# Mutating a minibinder against a bacterial DUF433 domain-containing protein

Target, a bacterial DUF433 domain-containing protein: MEEMKTNRDDYGPAVATQYAYIAQADGVRGGHAIIAGTRIGVHDVIGLLQNGETVDSVVTQSFPNLTRAQVYECLAYYEDHRGEIDVLVARQMSRETV

Starting minibinder: DKNDKKEAKKALKQLEPLVKKLKKKIKKKKKSSSKSSSSAEAEELELDLSTLRVLFKMLKLFKSALKSDDANMPDLIEALKEIKRLLRKLERQ

All structures and binding effects described here are model predictions, and experiments might show something different.

## Round 1: S68R + L86I

With S68R + L86I, predicted affinity increases greatly. The binder's loop serine only grazes target G83, whereas the longer arginine lies against target R82 and G83. In helix 3, isoleucine exchanges leucine's contacts with target T97 and V98 for S94. Elsewhere, binder V54 gains target T97, binder D75 hydrogen-bonds to target H32 and meets V87, and binder F62 leaves target A90. Either mutation may be responsible, and the pair becomes the working design.

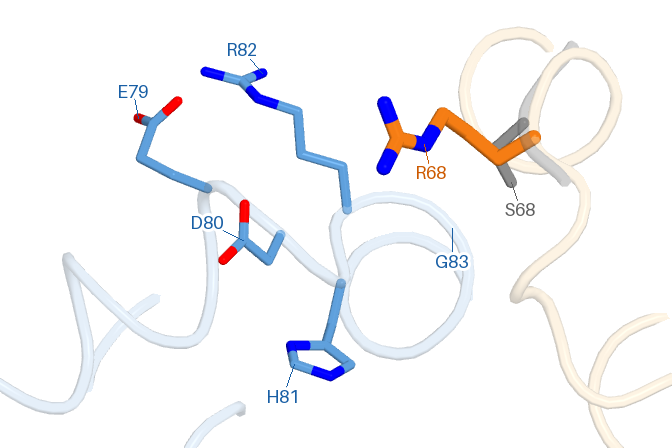
S68R beside target E79 to G83, with the old side chain gray, the new one orange and target residues blue. These views use one predicted model apiece and draw its polar contacts as dashes; the text goes by what most predictions agree on, which may be fewer bonds.

## Round 2: A71S + L76R

A71S + L76R is far inferior by the score and is discarded. Binder A71 rests on target G83 and binder L76 on target V87, but the variant cannot be placed reliably. A hydroxyl and a long, charged side chain probably suit these nonpolar contacts poorly.

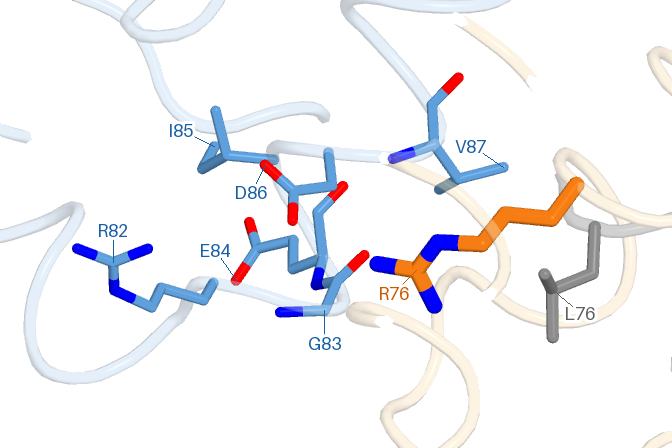
L76R laid onto the earlier pose, with target R82 to V87.

## Round 3: L61F + L76V

L61F + L76V sharply decreases predicted affinity. In the working design, L61 of helix 2 fits against target D86, V89 and A90; the variant has no dependable pose. The rigid ring may crowd that site, while the shorter valine may cover target V87 less well.

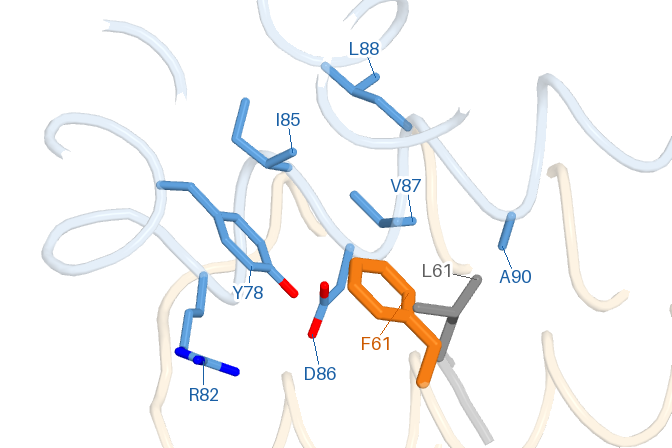
L61F laid onto the earlier pose, near target R82, D86, V87 and A90.

## Round 4: D70Y + E82K

Predicted affinity decreases steeply with D70Y + E82K, and the binder's placement becomes uncertain. Binder D70 hydrogen-bonds to the backbone of target R82 and G83, an arrangement a bulky tyrosine is unlikely to reproduce. Binder E82 lies against target S94, and reversing its charge near target R91 may add repulsion.

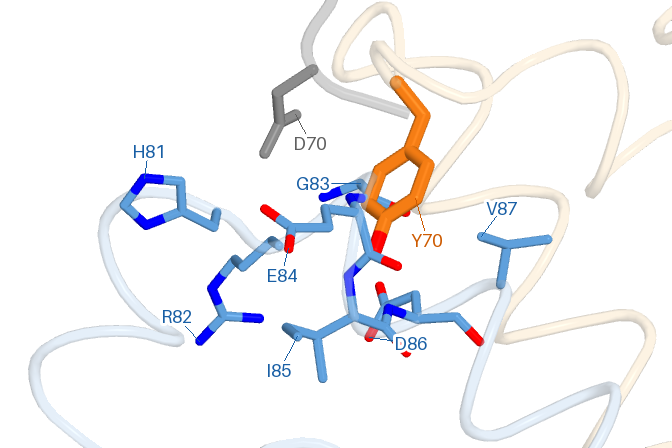
D70Y overlaid on the earlier pose, with target H81 to V87.

## Round 5: L61A + D70E + D75Y

L61A + D70E + D75Y is far inferior by the score, and no reliable complex emerges. Alanine removes most of the side chain meeting target V89 and A90, and glutamate may overshoot the backbone hydrogen bonds of binder D70. Tyrosine cannot keep the salt bridge from binder D75 to target R91. Any of these could explain the loss.

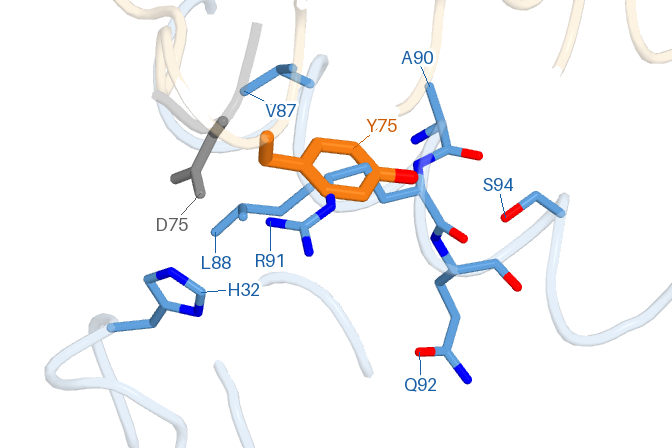
D75Y laid onto the earlier pose, near target H32, V87, L88 and R91.

## Round 6: E44K + V54N

E44K + V54N increases predicted affinity, and both mutations join the working design. In helix 2, asparagine keeps valine's packing against target M93 and turns a simple contact with target T97 into a hydrogen bond. Binder T51 and I86 also come to touch that threonine. Binder position 44 has no steady contact before or after, so V54N is the likelier contributor, though it is not tested alone.

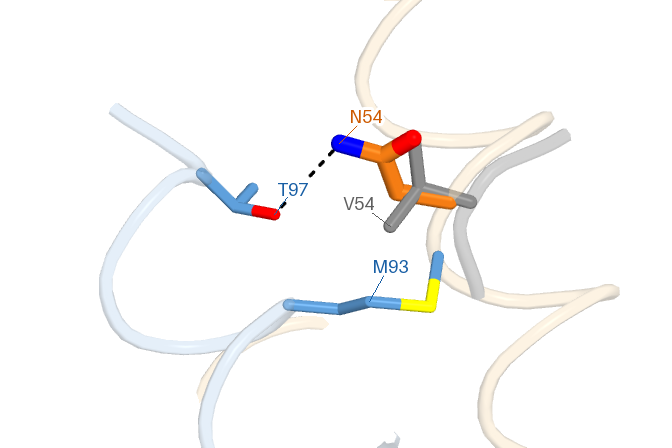
V54N with target M93 and T97.

## Round 7: K57P + S64L

K57P + S64L brings a large decrease in predicted affinity. Binder K57 hydrogen-bonds to target N51 and leans on M93, while binder S64 hydrogen-bonds to target D86. Neither new side chain can form such bonds, and proline may also distort helix 2, which would fit the absence of a credible pose.

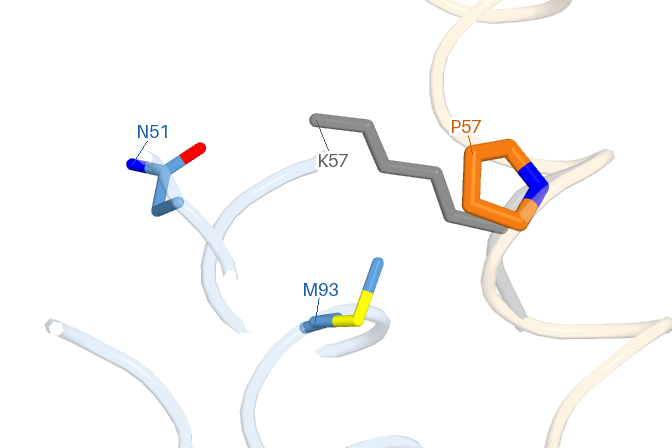
K57P with target N51 and M93.

## Round 8: L47R + K57E + A65L

By the score, L47R + K57E + A65L is far inferior, and its binding mode is unresolved. Binder L47 has no steady target contact. Glutamate lacks the amino group that binder K57 can offer target N51, and leucine may not fit where the small binder A65 meets target G83.

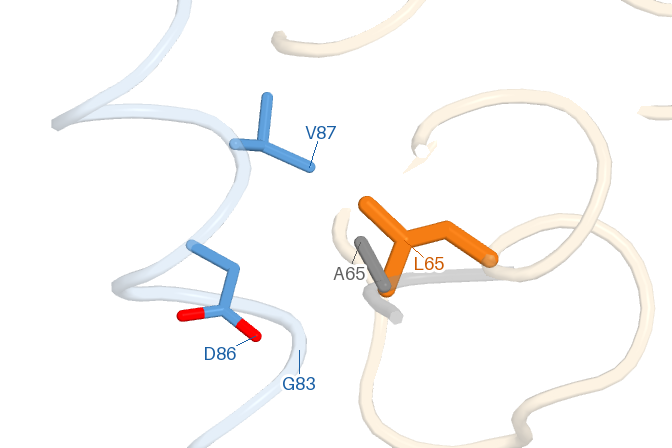
A65L with target G83, D86 and V87.

## Round 9: K57Y + D75L

K57Y + D75L greatly decreases predicted affinity and leaves no trustworthy pose. Leucine could in principle cover target V87 and L88 as binder D75 does, but it forfeits the salt bridge to target R91. Tyrosine may be too rigid to follow lysine's path between target M93 and N51.

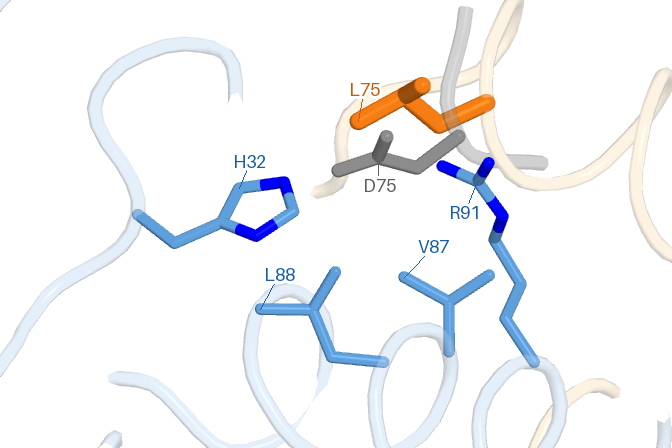
D75L overlaid on the earlier pose, with target H32, V87, L88 and R91.

## Round 10: A71H + L76V

The A71H + L76V variant is far inferior by the score. Histidine still meets target G83 and valine still meets target V87, although binder D75 loses its contact with V87. So small a change in contacts does not explain so large a loss.

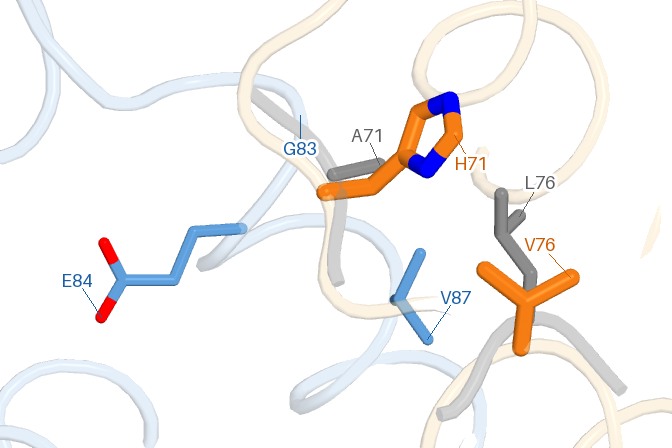
A71H + L76V with target G83, E84 and V87.

## Round 11: T51S + K57R

Predicted affinity decreases with T51S + K57R. Arginine preserves lysine's hydrogen bond to target N51 and its packing against M93. Serine, lacking threonine's methyl group, only brushes target T97 and V98, where binder T51 rests against T97. This looser contact is a plausible cause, although arginine may have its own cost.

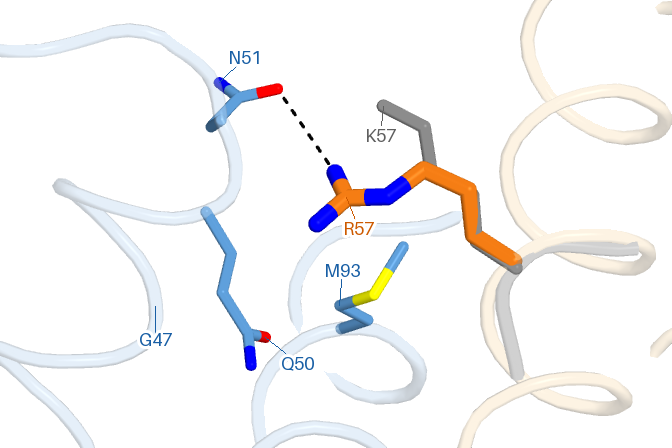
K57R with target G47, Q50, N51 and M93.

## Round 12: N54H + L61Q + R68D

N54H + L61Q + R68D decreases predicted affinity markedly. The binder adopts a different pose, in which position 54 leaves target M93 and T97 for R82, and binder Q61 and D68 have no steady contacts. Replacing a central hydrophobic residue while altering contacts on either side probably undermines the original arrangement.

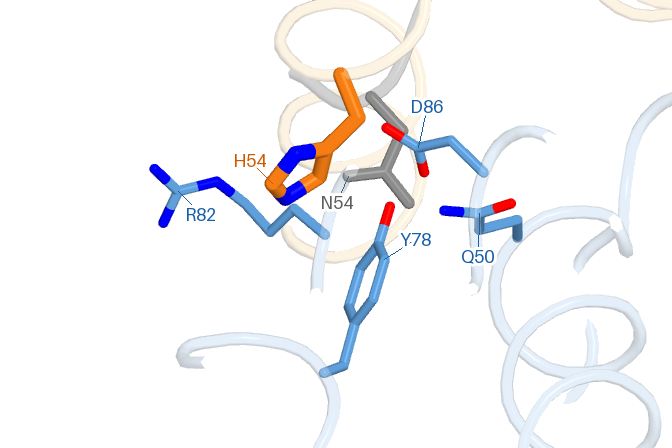
N54H with target Q50, Y78, R82 and D86, the old binder laid onto the new pose.

## Round 13: A65R + E78S + E82D

A65R + E78S + E82D is far inferior by the score and cannot be placed with confidence. Arginine may be too large for the space between binder position 65 and target G83. In helix 3, serine may lose the packing of binder E78 against target R91, and aspartate shortens the side chain facing target S94.

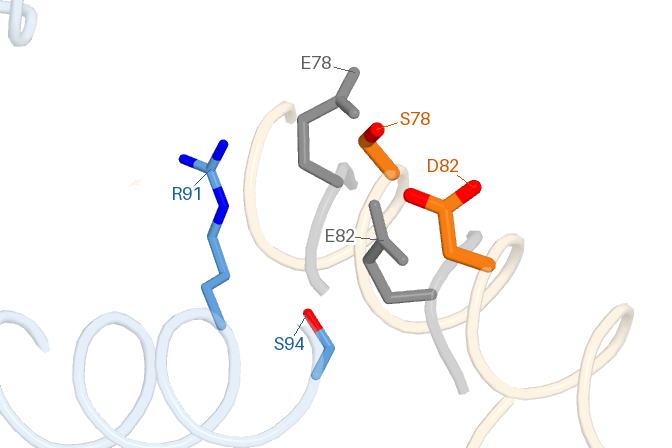
E78S + E82D laid onto the earlier pose, with target R91 and S94.

## Round 14: A42L + E78L + E82D

A42L + E78L + E82D is superior by the score and becomes the working design. Where binder E82 only rests against target S94, D82 adds a hydrogen bond to it and a salt bridge to target R91. Binder L78 maintains packing against that arginine, plausibly along its aliphatic stem, while binder position 42 stays out of steady contact. The new polar bonds may explain the gain, though E82D is not isolated. Its presence here suggests that A65R or E78S drives the loss in round 13.

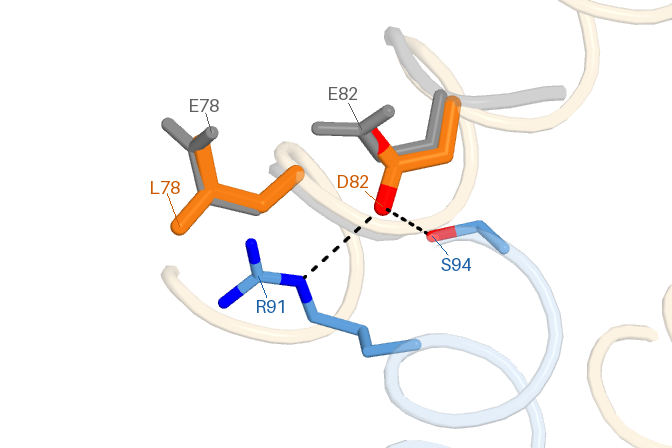
E78L + E82D with target R91 and S94.

## Round 15: K57M + D75Q

With K57M + D75Q, predicted affinity decreases greatly and the pose becomes unreliable. Methionine could still lie against target M93, but cannot donate a hydrogen bond to target N51. Binder D75 now touches target V87 and L88 without its former salt bridge, so any cost of glutamine may reflect its length or a more diffuse loss of charge attraction.

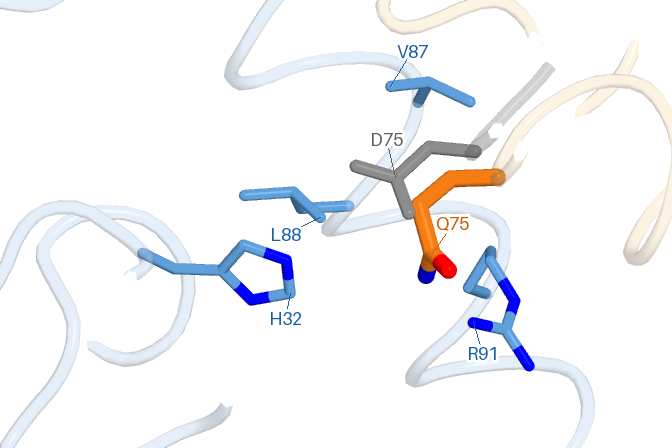
D75Q laid onto the earlier pose, with target H32, V87, L88 and R91.

## Round 16: A71N + D75N + D82N

A71N + D75N + D82N proves far inferior by the score, with no convincing complex. Both aspartate mutations keep size but remove charge, which rules out the salt bridge from binder position 82 to target R91. Asparagine may also crowd target G83 where binder A71 fits.

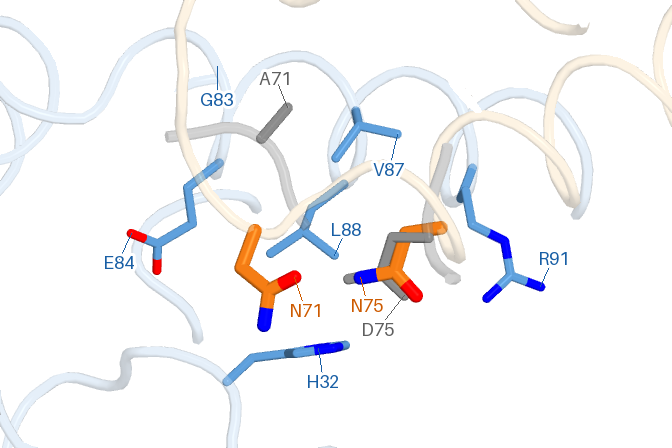
A71N + D75N overlaid on the earlier pose, near target G83, V87, L88 and R91.

## Round 17: D75Q + K89A

D75Q + K89A strongly decreases predicted affinity, leaving the binder's position uncertain. Alanine is probably too short to reach target V98 as binder K89 does. The recurrence of D75Q casts suspicion on the change beside target V87 and L88, without proving it responsible.

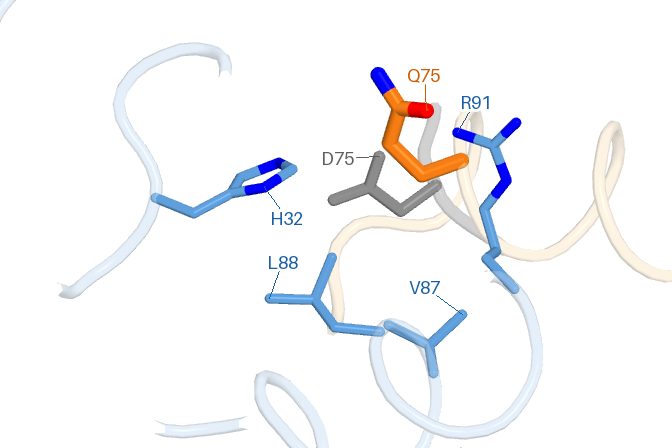
D75Q overlaid on the earlier pose, beside target H32, V87, L88 and R91.

## Round 18: D4A + M58I + D75Q

D4A + M58I + D75Q is far inferior by the score and yields no dependable pose. Binder D4, in helix 1, has no steady target contact, whereas binder M58 spreads across target A90, M93 and S94. A shorter, branched isoleucine may fit there poorly, but D75Q confounds the comparison.

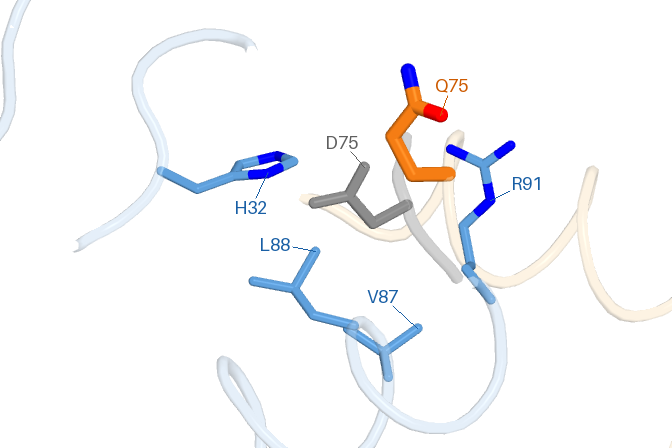
D75Q with target H32, V87, L88 and R91, the variant laid onto the earlier pose.

## Round 19: S39P + M58I

Predicted affinity decreases sharply with S39P + M58I, and no reliable complex is obtained. A second loss with M58I suggests that flexible methionine better suits target A90, M93 and S94. However, although binder S39 has no steady contact, proline there could disturb helix 2.

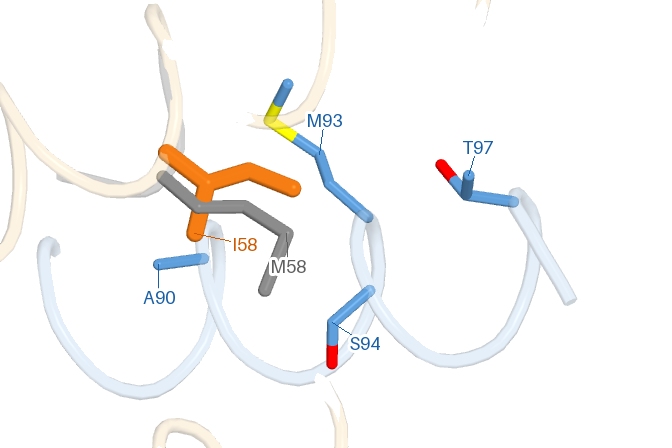
M58I with target A90, M93, S94 and T97.

## A42L + E44K + V54N + S68R + E78L + E82D + L86I

The best design overall carries the mutations of rounds 1, 6 and 14. It is far superior to the start by the score, and its interface is predicted with confidence.

Final sequence: DKNDKKEAKKALKQLEPLVKKLKKKIKKKKKSSSKSSSSAELEKLELDLSTLRNLFKMLKLFKSALKRDDANMPDLILALKDIKRILRKLERQ

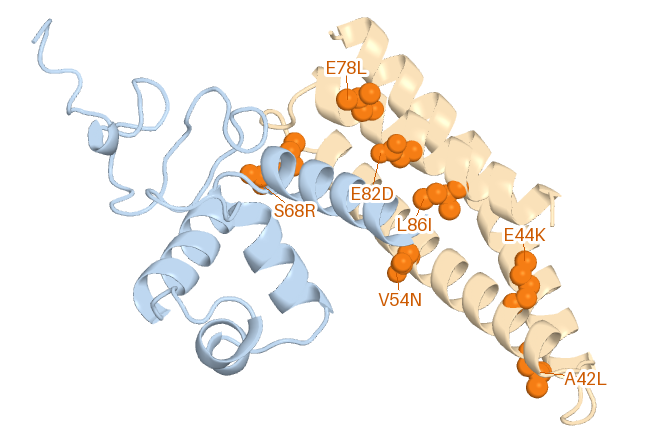
The final complex, with the target pale blue, the binder pale orange and side chains that differ from the start as orange spheres.

## What the target wants from a binder

The predictions favor two helices and their connecting loop laid along target H81 to V98. At the center, they favor hydrophobic side chains: binder M58 and L61 around target A90, and binder L76 against target V87. Small alanines at binder positions 65 and 71 suit the close approach to target G83, and another at 79 meets target R91.

Around this core, the favored design matches polar partners. Binder N54, K57 and S64 hydrogen-bond to target T97, N51 and D86, respectively. In the binder's loop, a short acid at 70 engages the backbone of target R82 to E84, with the long R68 alongside. Binder D82 engages target R91 and S94, supported by packing from binder L78 and I86, while binder T51 and K89 cover target T97 and V98. Binder D75 appears worth retaining, since every variant replacing it has much lower predicted affinity.

The predictions disfavor extra bulk at binder positions 65 and 71, reshaped or polar residues in the hydrophobic core, loss of the acids near target R91, replacement of binder K57, and proline in helix 2. Because every round combines mutations, each of these single-position preferences remains an inference.